Minibinder against a bacterial gamma-glutamylcyclotransferase

The binder covered a largely helical surface of a bacterial gamma-glutamylcyclotransferase, where an exposed glycine and a tyrosine lay between a lysine on one side and a group of arginines on the other.

Target sequence: MRYFAYGSNLDPRQMATRCPTSSFLARALLRAHALAFTRWSPRRSCGVADIVPRADADVWGVVYELSAAEAKGLDGYEGYVHARSTNGYRRTTKTVYADGDIDAPLEVMTYEVCTPSVDPLRPSAAYLQHILDGAAHWALPAAYQRALSEIRVSDPA

Starting binder, 86 residues: MESLKELLDRAIPLVERMAREGVQPFDMARLTDLAEDVLEQATPEEIADIEYAFSELGSVNPMDQEEFKEYAGKLLEVLRRVRAQQ

The predicted pose of the binder on its target:
């Protein structure tokens, strides 16, 4: 299964622990979406990552190849239980572009928030750092990494 | 077709080991499969408690084995409470 990571699973150490037989396939661009923080995490006391439709924005991430068993385990880490209406995240299918090349489309599974918060939320500095570390590790575009570093964070809990 | 009691009797030993030893490969896959079946048979109040504790455990960075064990322990307490009511 091809899985597109745009949040904390960009961190290769976290991803290797969650999905030890996964392999990197490509850096990829999800067009017409924005990175947002639309789900409250009580444990983290902050907003956590989502992708939302936005015509003039794009999201960079990476595509991993997973086994079916690893994808089921990843569902658990994302708080997705099949056929539940109260899931935090759900599986969705998106088209992404390997290295941003519109002639290199990939069909991928990714997670998106089921019920985005109506209130504005912010990531904590610590949560955002997982995304920044992953973006640096995979050498995502410098302009994208600068945009990530400018995201406003919540106050310490 | 397993009853809620039987499902919890399978889930509790798994979560006990996770709380004691941390996460091993495929533990979350097994737990997620069991959780799907448990939540289909649980009452609305039981669903809320189990989903909260499961989601909290899932949010832990698995590289932090100490924190993972802590939150597995919290899920275990919820599962034991629900089991005791069966």
């Amino acid at each position: 299964m091809r899985y597109f990571a745009y949040g904390s699973n960009l961190d290769p150490r976290q991803m290797a622990t969650r999905c030890p037989t996964s392999s990197f396939l490509a850096r990829a661009l999800l067009r017409a979406h924005a990175l947002a923080f639309t789900r409250w995490s009580p444990r983290r006391s902050c907003g956590v990552a989502d992708i939302v439709p936005r015509a003039d924005a794009d999201v960079w991430g990476v595509v991993y190849e997973l086994s079916a068993a690893e994808a089921k385990g990843l569902d658990g880490y994302e708080g997705y239980v099949h056929a539940r209406s109260t899931n935090g995240y759900r599986r969705t299918t998106k088209t992404v572009y390997a290295d941003g090349d519109i002639d290199a489309p990939l069909e991928v599974m990714t997670y998106e928030v089921c019920t985005p918060s109506v209130d504005p939320l912010r990531p904590s500095a610590a949560y955002l750092q997982h995304i920044l570390d992953g973006a640096a590790h995979w050498a995502l575009p410098a302009a994208y990494q600068r945009a990530l570093s400018e995201i406003r964070v919540s106050d310490p809990a | 077709m397993e009853s809620l009691k039987e499902l919890l009797d399978r889930a509790i030993p798994l979560v006990e080991r996770m709380a004691r030893e941390g996460v091993q490969p495929f533990d979350m896959a097994r737990l997620t499969d069991l959780a799907e079946d448990v939540l289909e048979q649980a009452t609305p109040e039981e669903i809320a408690d189990i989903e909260y504790a499961f989601s909290e455990l899932g949010s832990v960075n698995p590289m932090d084995q100490e924190e993972f064990k802590e939150y597995a322990g919290k899920l275990l307490e919820v599962l034991r409470r629900v089991r005791a009511q069966q």

Binder helix 2 lay along target Lys72, Gly73, Gly76, Tyr77 and Val81. The end of helix 3 and the following loop met target Gln14, Thr17, Arg18, Arg43 and Arg44. All structures and outcomes here came from computational prediction, and none was measured in an assay. Each variant was built on the reference, meaning the best design up to that point, and compared with it. Mutations always refer to the binder.

(1) In p.Asp33Glu + p.Met63Pro, the original helix 2 aspartate had formed a salt bridge with target Lys72, and the loop methionine had rested against target Arg13, Gln14 and Thr17. Bearing both substitutions, the binder was predicted to bind more strongly, and it became the reference. Glu33 touched Lys72 without the salt bridge, and Pro63 only grazed Thr17, so the contacts did not explain the gain. Proline may have stiffened the loop, but neither mutation was tested alone.

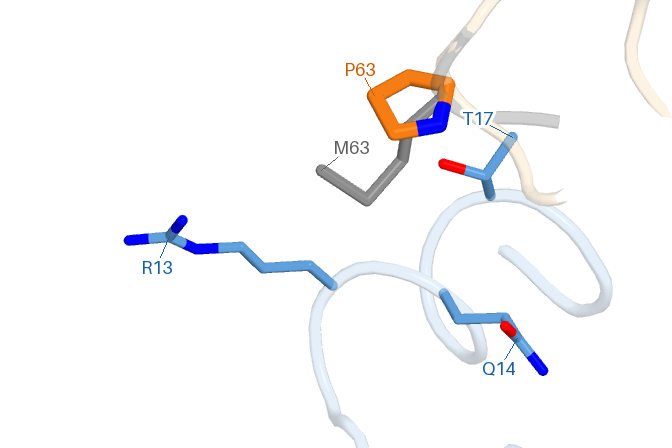
Position 63 in p.Met63Pro beside target Arg13, Gln14 and Thr17, with the old side chain gray, the new one orange and target residues blue. These views use one predicted model apiece and draw its polar contacts as dashes; a bond that most other predictions lack is treated as absent in the text.

(2) p.Asn61Asp changed a loop residue that had hydrogen-bonded to target Arg44 and His130. The model expected binding to hold, and the reference stayed. Asp61 formed a salt bridge with Arg44 but lost the bond to His130, plausibly an even trade.

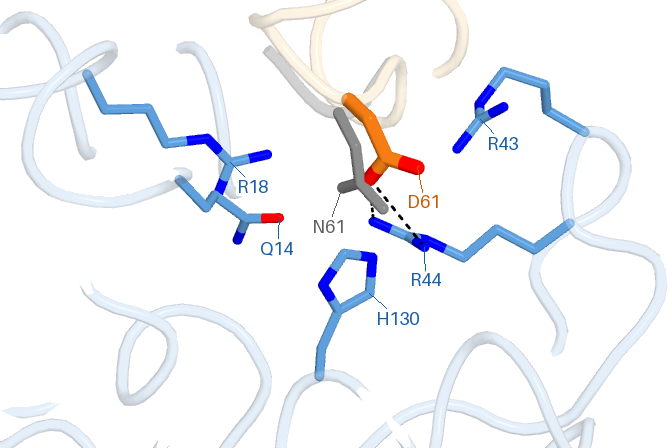
The p.Asn61Asp site with target Gln14, Arg18, Arg43, Arg44 and His130.

(3) p.Pro62Gly removed a loop ring that had leaned on target Thr17, Arg18 and Tyr77. Predicted binding stayed put, so the mutation was not kept. Gly62 only brushed Gln14 and Thr17. New backbone hydrogen bonds nearby, including one from binder Val60 to target Arg18, may have offset the lost packing.

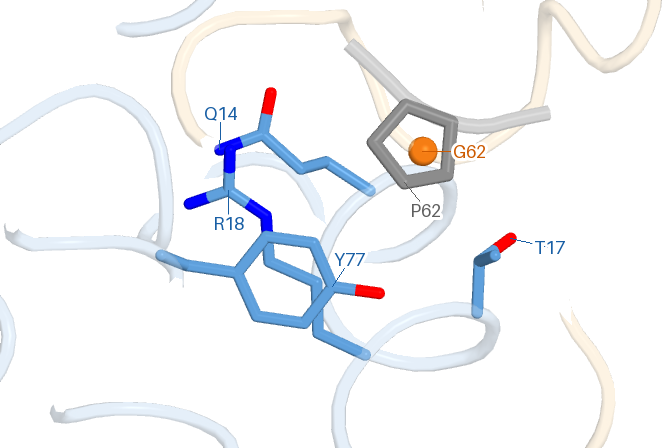
The p.Pro62Gly site with target Gln14, Thr17, Arg18 and Tyr77.

(4) p.Gln85Arg altered a residue near the end of helix 4 that had no lasting contact with the target. This variant showed a gain in predicted affinity and became the reference. Arg85 made no stable contact either. Elsewhere, the backbone of binder Val60 gained a hydrogen bond to target Arg18, while binder Phe26 and Ile47 lost some packing. Any effect was presumably indirect.

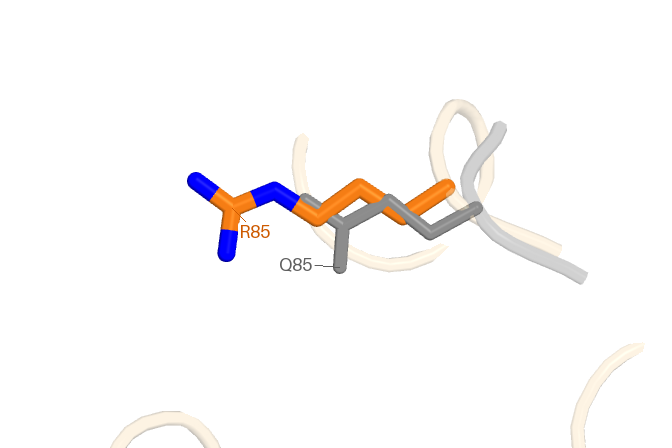
The p.Gln85Arg site, with no target residue near enough to be drawn.

(5) In p.Thr32Gln + p.Glu67Gln, the helix 2 threonine had sat against target Lys72 and Gly76, and the helix 4 glutamate had formed a salt bridge with target Arg43. The modelled effect on binding was strongly detrimental, and both were discarded. Gln32 additionally reached Asp75 and the backbone of Tyr80, while Gln67 held Arg43 by a hydrogen bond in place of the salt bridge. Either the lost charge pair or the longer side chain over Gly76 could have been responsible.

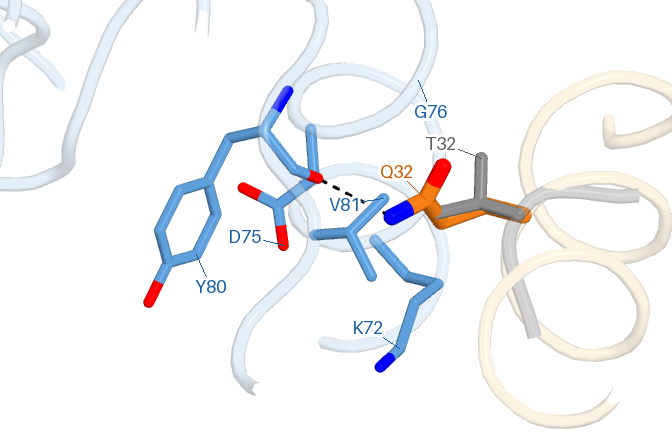
The p.Thr32Gln site with target Lys72, Asp75, Gly76, Tyr80 and Val81.

(6) p.Asn61Asp + p.Pro62Gly combined two earlier mutations. In the current reference, Asn61 had touched target His130 and Pro62 had just reached target Gln14. With the pair in place, the binder was predicted to bind more strongly and became the reference. Asp61 formed salt bridges with both Arg43 and Arg44 and a hydrogen bond with His130, while Gly62 made only faint contact. Each mutation had been neutral alone, albeit before Arg85 was present, which suggested that glycine freed the loop to position the carboxylate.

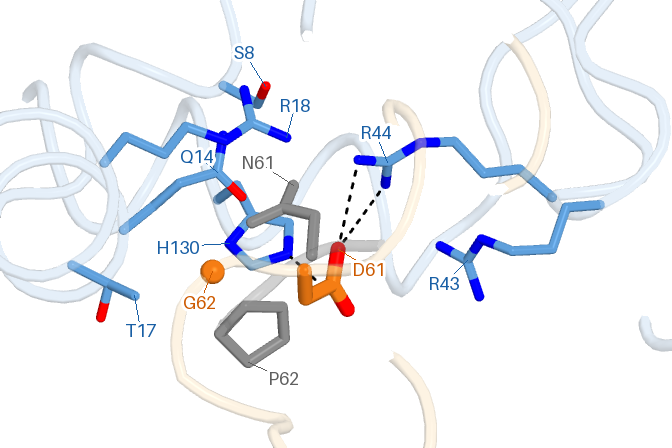
The p.Asn61Asp + p.Pro62Gly sites with target Gln14, Thr17, Arg43, Arg44 and His130.

(7) p.Gly58Ile + p.Asp61Tyr replaced a helix 3 glycine, whose backbone had bonded to target Arg18, and the aspartate that had engaged target Arg43, Arg44 and His130. The model expected binding to fall sharply, and the variant was dropped. It could not be placed reliably on the target, so no new contacts could be read. Added bulk at either site may have kept the partners apart.

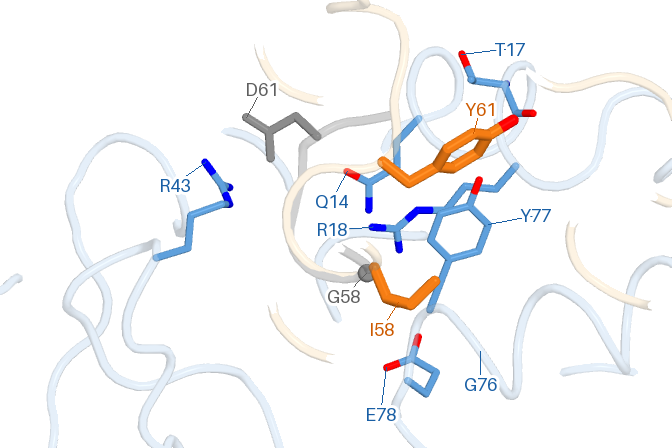
The p.Gly58Ile + p.Asp61Tyr variant laid onto the earlier design's pose, with target Gln14, Arg18, Arg43, Gly76 and Tyr77.

(8) p.Asp61Thr changed only the aspartate bound to target Arg43, Arg44 and His130. Predicted binding went down, and Asp61 was retained. Thr61 lay against Gln14 and His130 without salt bridges or hydrogen bonds. The likely cost was giving up polar interactions with nothing equivalent in return.

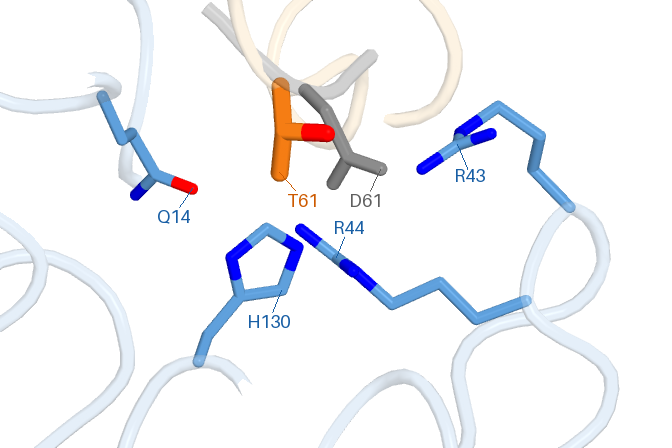
The p.Asp61Thr site with target Gln14, Arg43, Arg44 and His130.

(9) p.Phe26Arg replaced a loop aromatic that had rested on target Ala69. The variant showed essentially no change in computed affinity and was not adopted. Arg26 also touched Ala69, suggesting that the aliphatic stem of arginine could stand in for the ring at this edge of the site.

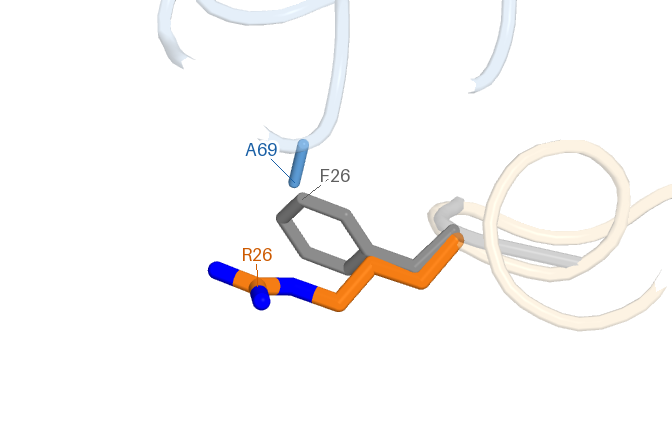
The p.Phe26Arg site with target Ala69.

(10) p.Met28Ile changed the helix 2 residue lying across target Gly73, Gly76 and Tyr77. The predicted effect on binding was severely detrimental, so Met28 stayed. Ile28 touched the same residues, but binder Val60 lost its bond to target Arg18 and binder Pro63 came away from target Arg13. Glycines leave a helix backbone exposed, and flexible methionine probably fitted that flat patch better than a shorter, β-branched side chain.

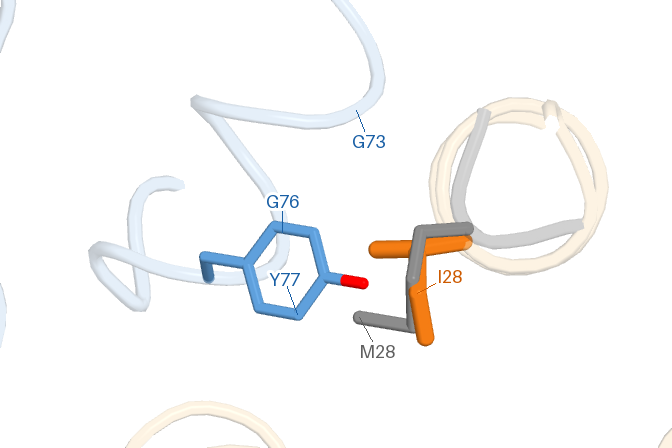
The p.Met28Ile site with target Gly73, Gly76 and Tyr77.

(11) In p.Gly58Ser + p.Phe68Tyr, the glycine backbone had bonded to target Arg18, and the helix 4 phenylalanine had lightly touched target Tyr77. Carrying these substitutions, the binder was predicted to bind far less strongly, and neither was kept. Both new residues pressed against Tyr77, and Ser58 bonded to the Gly76 backbone instead of Arg18. Binder Asp61 gained a salt bridge to Arg18 but lost its bond to His130, and binder Ser55 lost its bond to target Arg39. Crowding at Tyr77 may have shifted the binder, though the two mutations could not be separated.

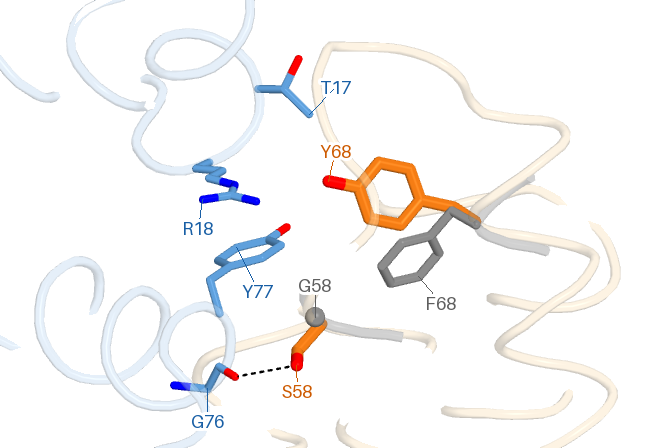
The p.Gly58Ser + p.Phe68Tyr sites with target Thr17, Arg18, Gly76 and Tyr77.

(12) p.Val60Leu lengthened a loop residue whose backbone had bonded to target Arg18. The model expected a steep fall in binding, and Val60 remained. Leu60 kept that bond and added contact with Arg43, but neighboring Asp61 lost its salt bridge to Arg43 and its hydrogen bond to His130. The larger side chain apparently disturbed the polar network next door.

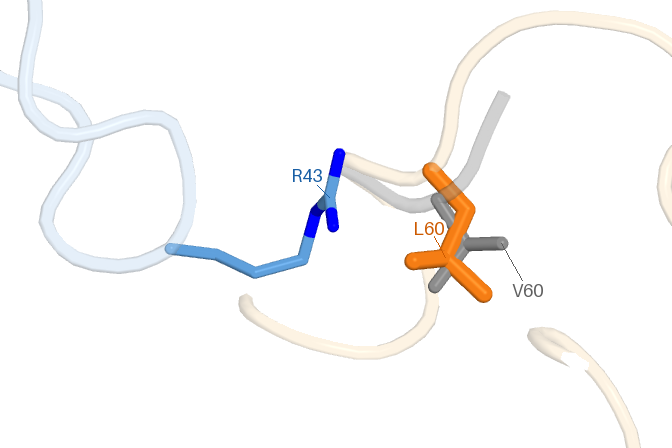
The p.Val60Leu site with target Arg43.

(13) In p.Asp61His + p.Gly62Gln, the aspartate had engaged target Arg43, Arg44 and His130, and the glycine had skimmed target Gln14 and Thr17. Predicted binding went up, and this variant became the reference. His61 nestled among Ser8, Asp11, Gln14 and His130, hydrogen-bonding to Asp11 and Gln14. Gln62 lay against Gln14 and Thr17 and bonded to Gln14 through its backbone. Unlike Thr61, the pair replaced the salt bridges with a new polar network, which probably outweighed their loss.

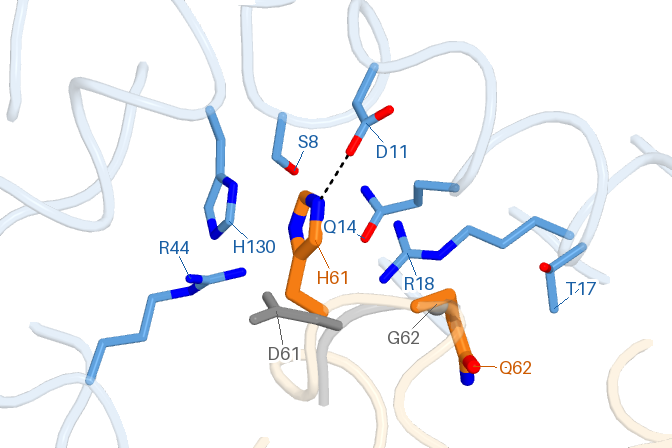
The p.Asp61His + p.Gly62Gln sites with target Ser8, Asp11, Gln14, Thr17 and His130.

(14) p.Ala35Val enlarged a helix 2 residue that had made no persistent target contact. The variant showed no real change in predicted affinity, and the reference stood. Val35 only just reached target Val81, while at target His82 binder Glu36 gained a backbone hydrogen bond and binder Leu39 lost contact. These small changes seemed to cancel.

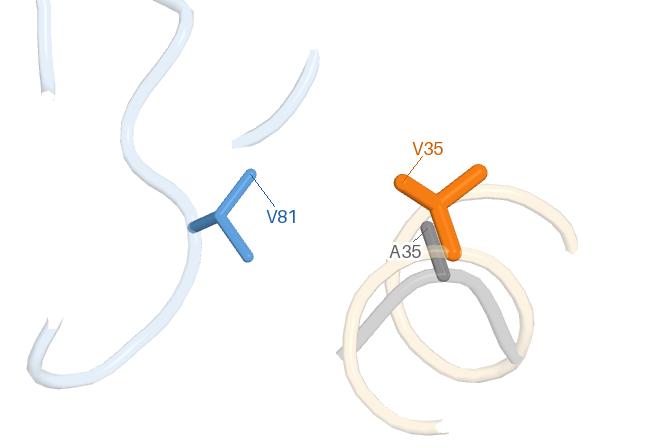
The p.Ala35Val site with target Val81.

(15) In p.Met28Gly + p.Glu56Arg, the methionine had covered target Gly73, Gly76 and Tyr77, and the helix 3 glutamate had touched target Pro42 and Arg43, bonding to the latter's backbone. The computed effect on binding was highly detrimental, and the variant was set aside. The model found no dependable bound arrangement. Emptying the hydrophobic contact and placing a positive charge beside Arg43 were both plausible causes.

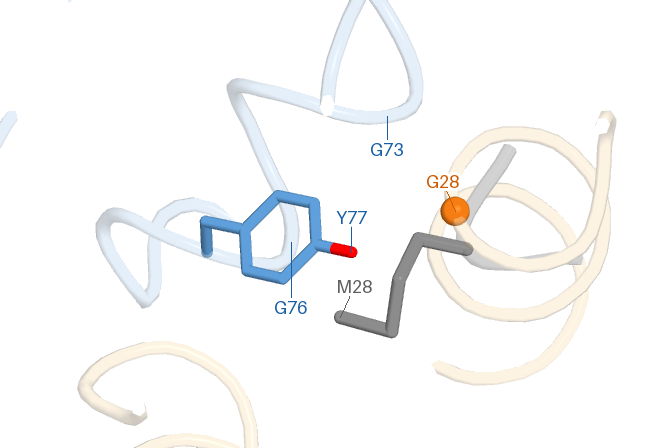
The p.Met28Gly site laid onto the earlier design's pose, with target Gly73, Gly76 and Tyr77.

(16) p.Glu56Asp + p.Ser59Gln changed that same glutamate at target Pro42 and Arg43, along with a helix 3 serine that had hydrogen-bonded to target Arg43 and Arg44. Bearing both, the binder was predicted to bind less strongly, and the reference was unchanged. The shorter Asp56 hardly reached Pro42 and Arg43. Gln59 bonded to Ser41 and Arg44, but neither new residue hydrogen-bonded to Arg43, which may explain the decline.

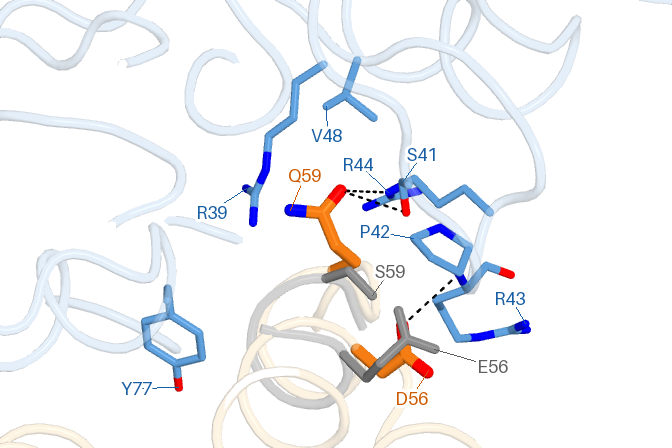
The p.Glu56Asp + p.Ser59Gln sites with target Ser41, Pro42, Arg43 and Arg44.

The best design overall was variant 13, carrying p.Asp33Glu + p.Asn61His + p.Pro62Gln + p.Met63Pro + p.Gln85Arg relative to the start. It was predicted to bind far better than the starting binder, with a confidently modelled interface.

Final binder: MESLKELLDRAIPLVERMAREGVQPFDMARLTELAEDVLEQATPEEIADIEYAFSELGSVHQPDQEEFKEYAGKLLEVLRRVRARQ

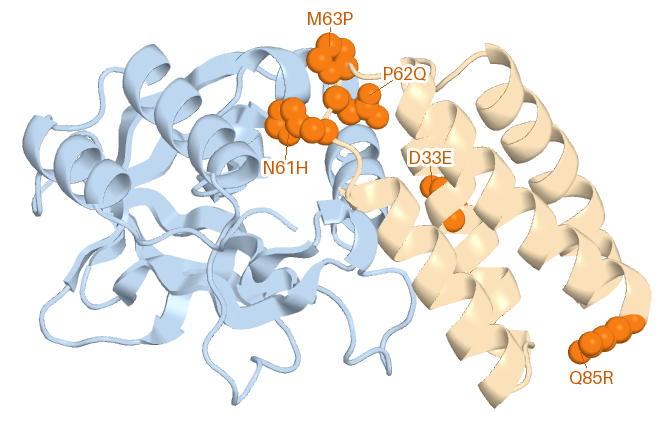
The whole final complex, with the target pale blue, the binder pale orange and side chains that differ from the start as orange spheres.

The predictions favored close, nonpolar cover of target Gly73, Gly76, Tyr77 and Val81, supplied by binder Met28, Thr32 and Phe54, with flexible methionine preferred at 28. Binder Glu36 paired with target Lys72. Around target Arg18, Arg43 and Arg44, the favored arrangement was acidic Glu56 and Glu67, small Gly58 and Ser59, and valine at 60, although only valine was tested in isolation. Position 61 did best with a side chain able to make polar bonds: aspartate toward the arginines or, better, histidine toward target Asp11 and Gln14 when accompanied by Gln62. Positions 26 and 35 tolerated the changes tried.

The predictions argued against isoleucine at 28, leucine at 60 and threonine at 61. Less certainly, because these changes came in pairs, they also disfavored any side chain at 58 and the removal or reversal of negative charge near target Arg43.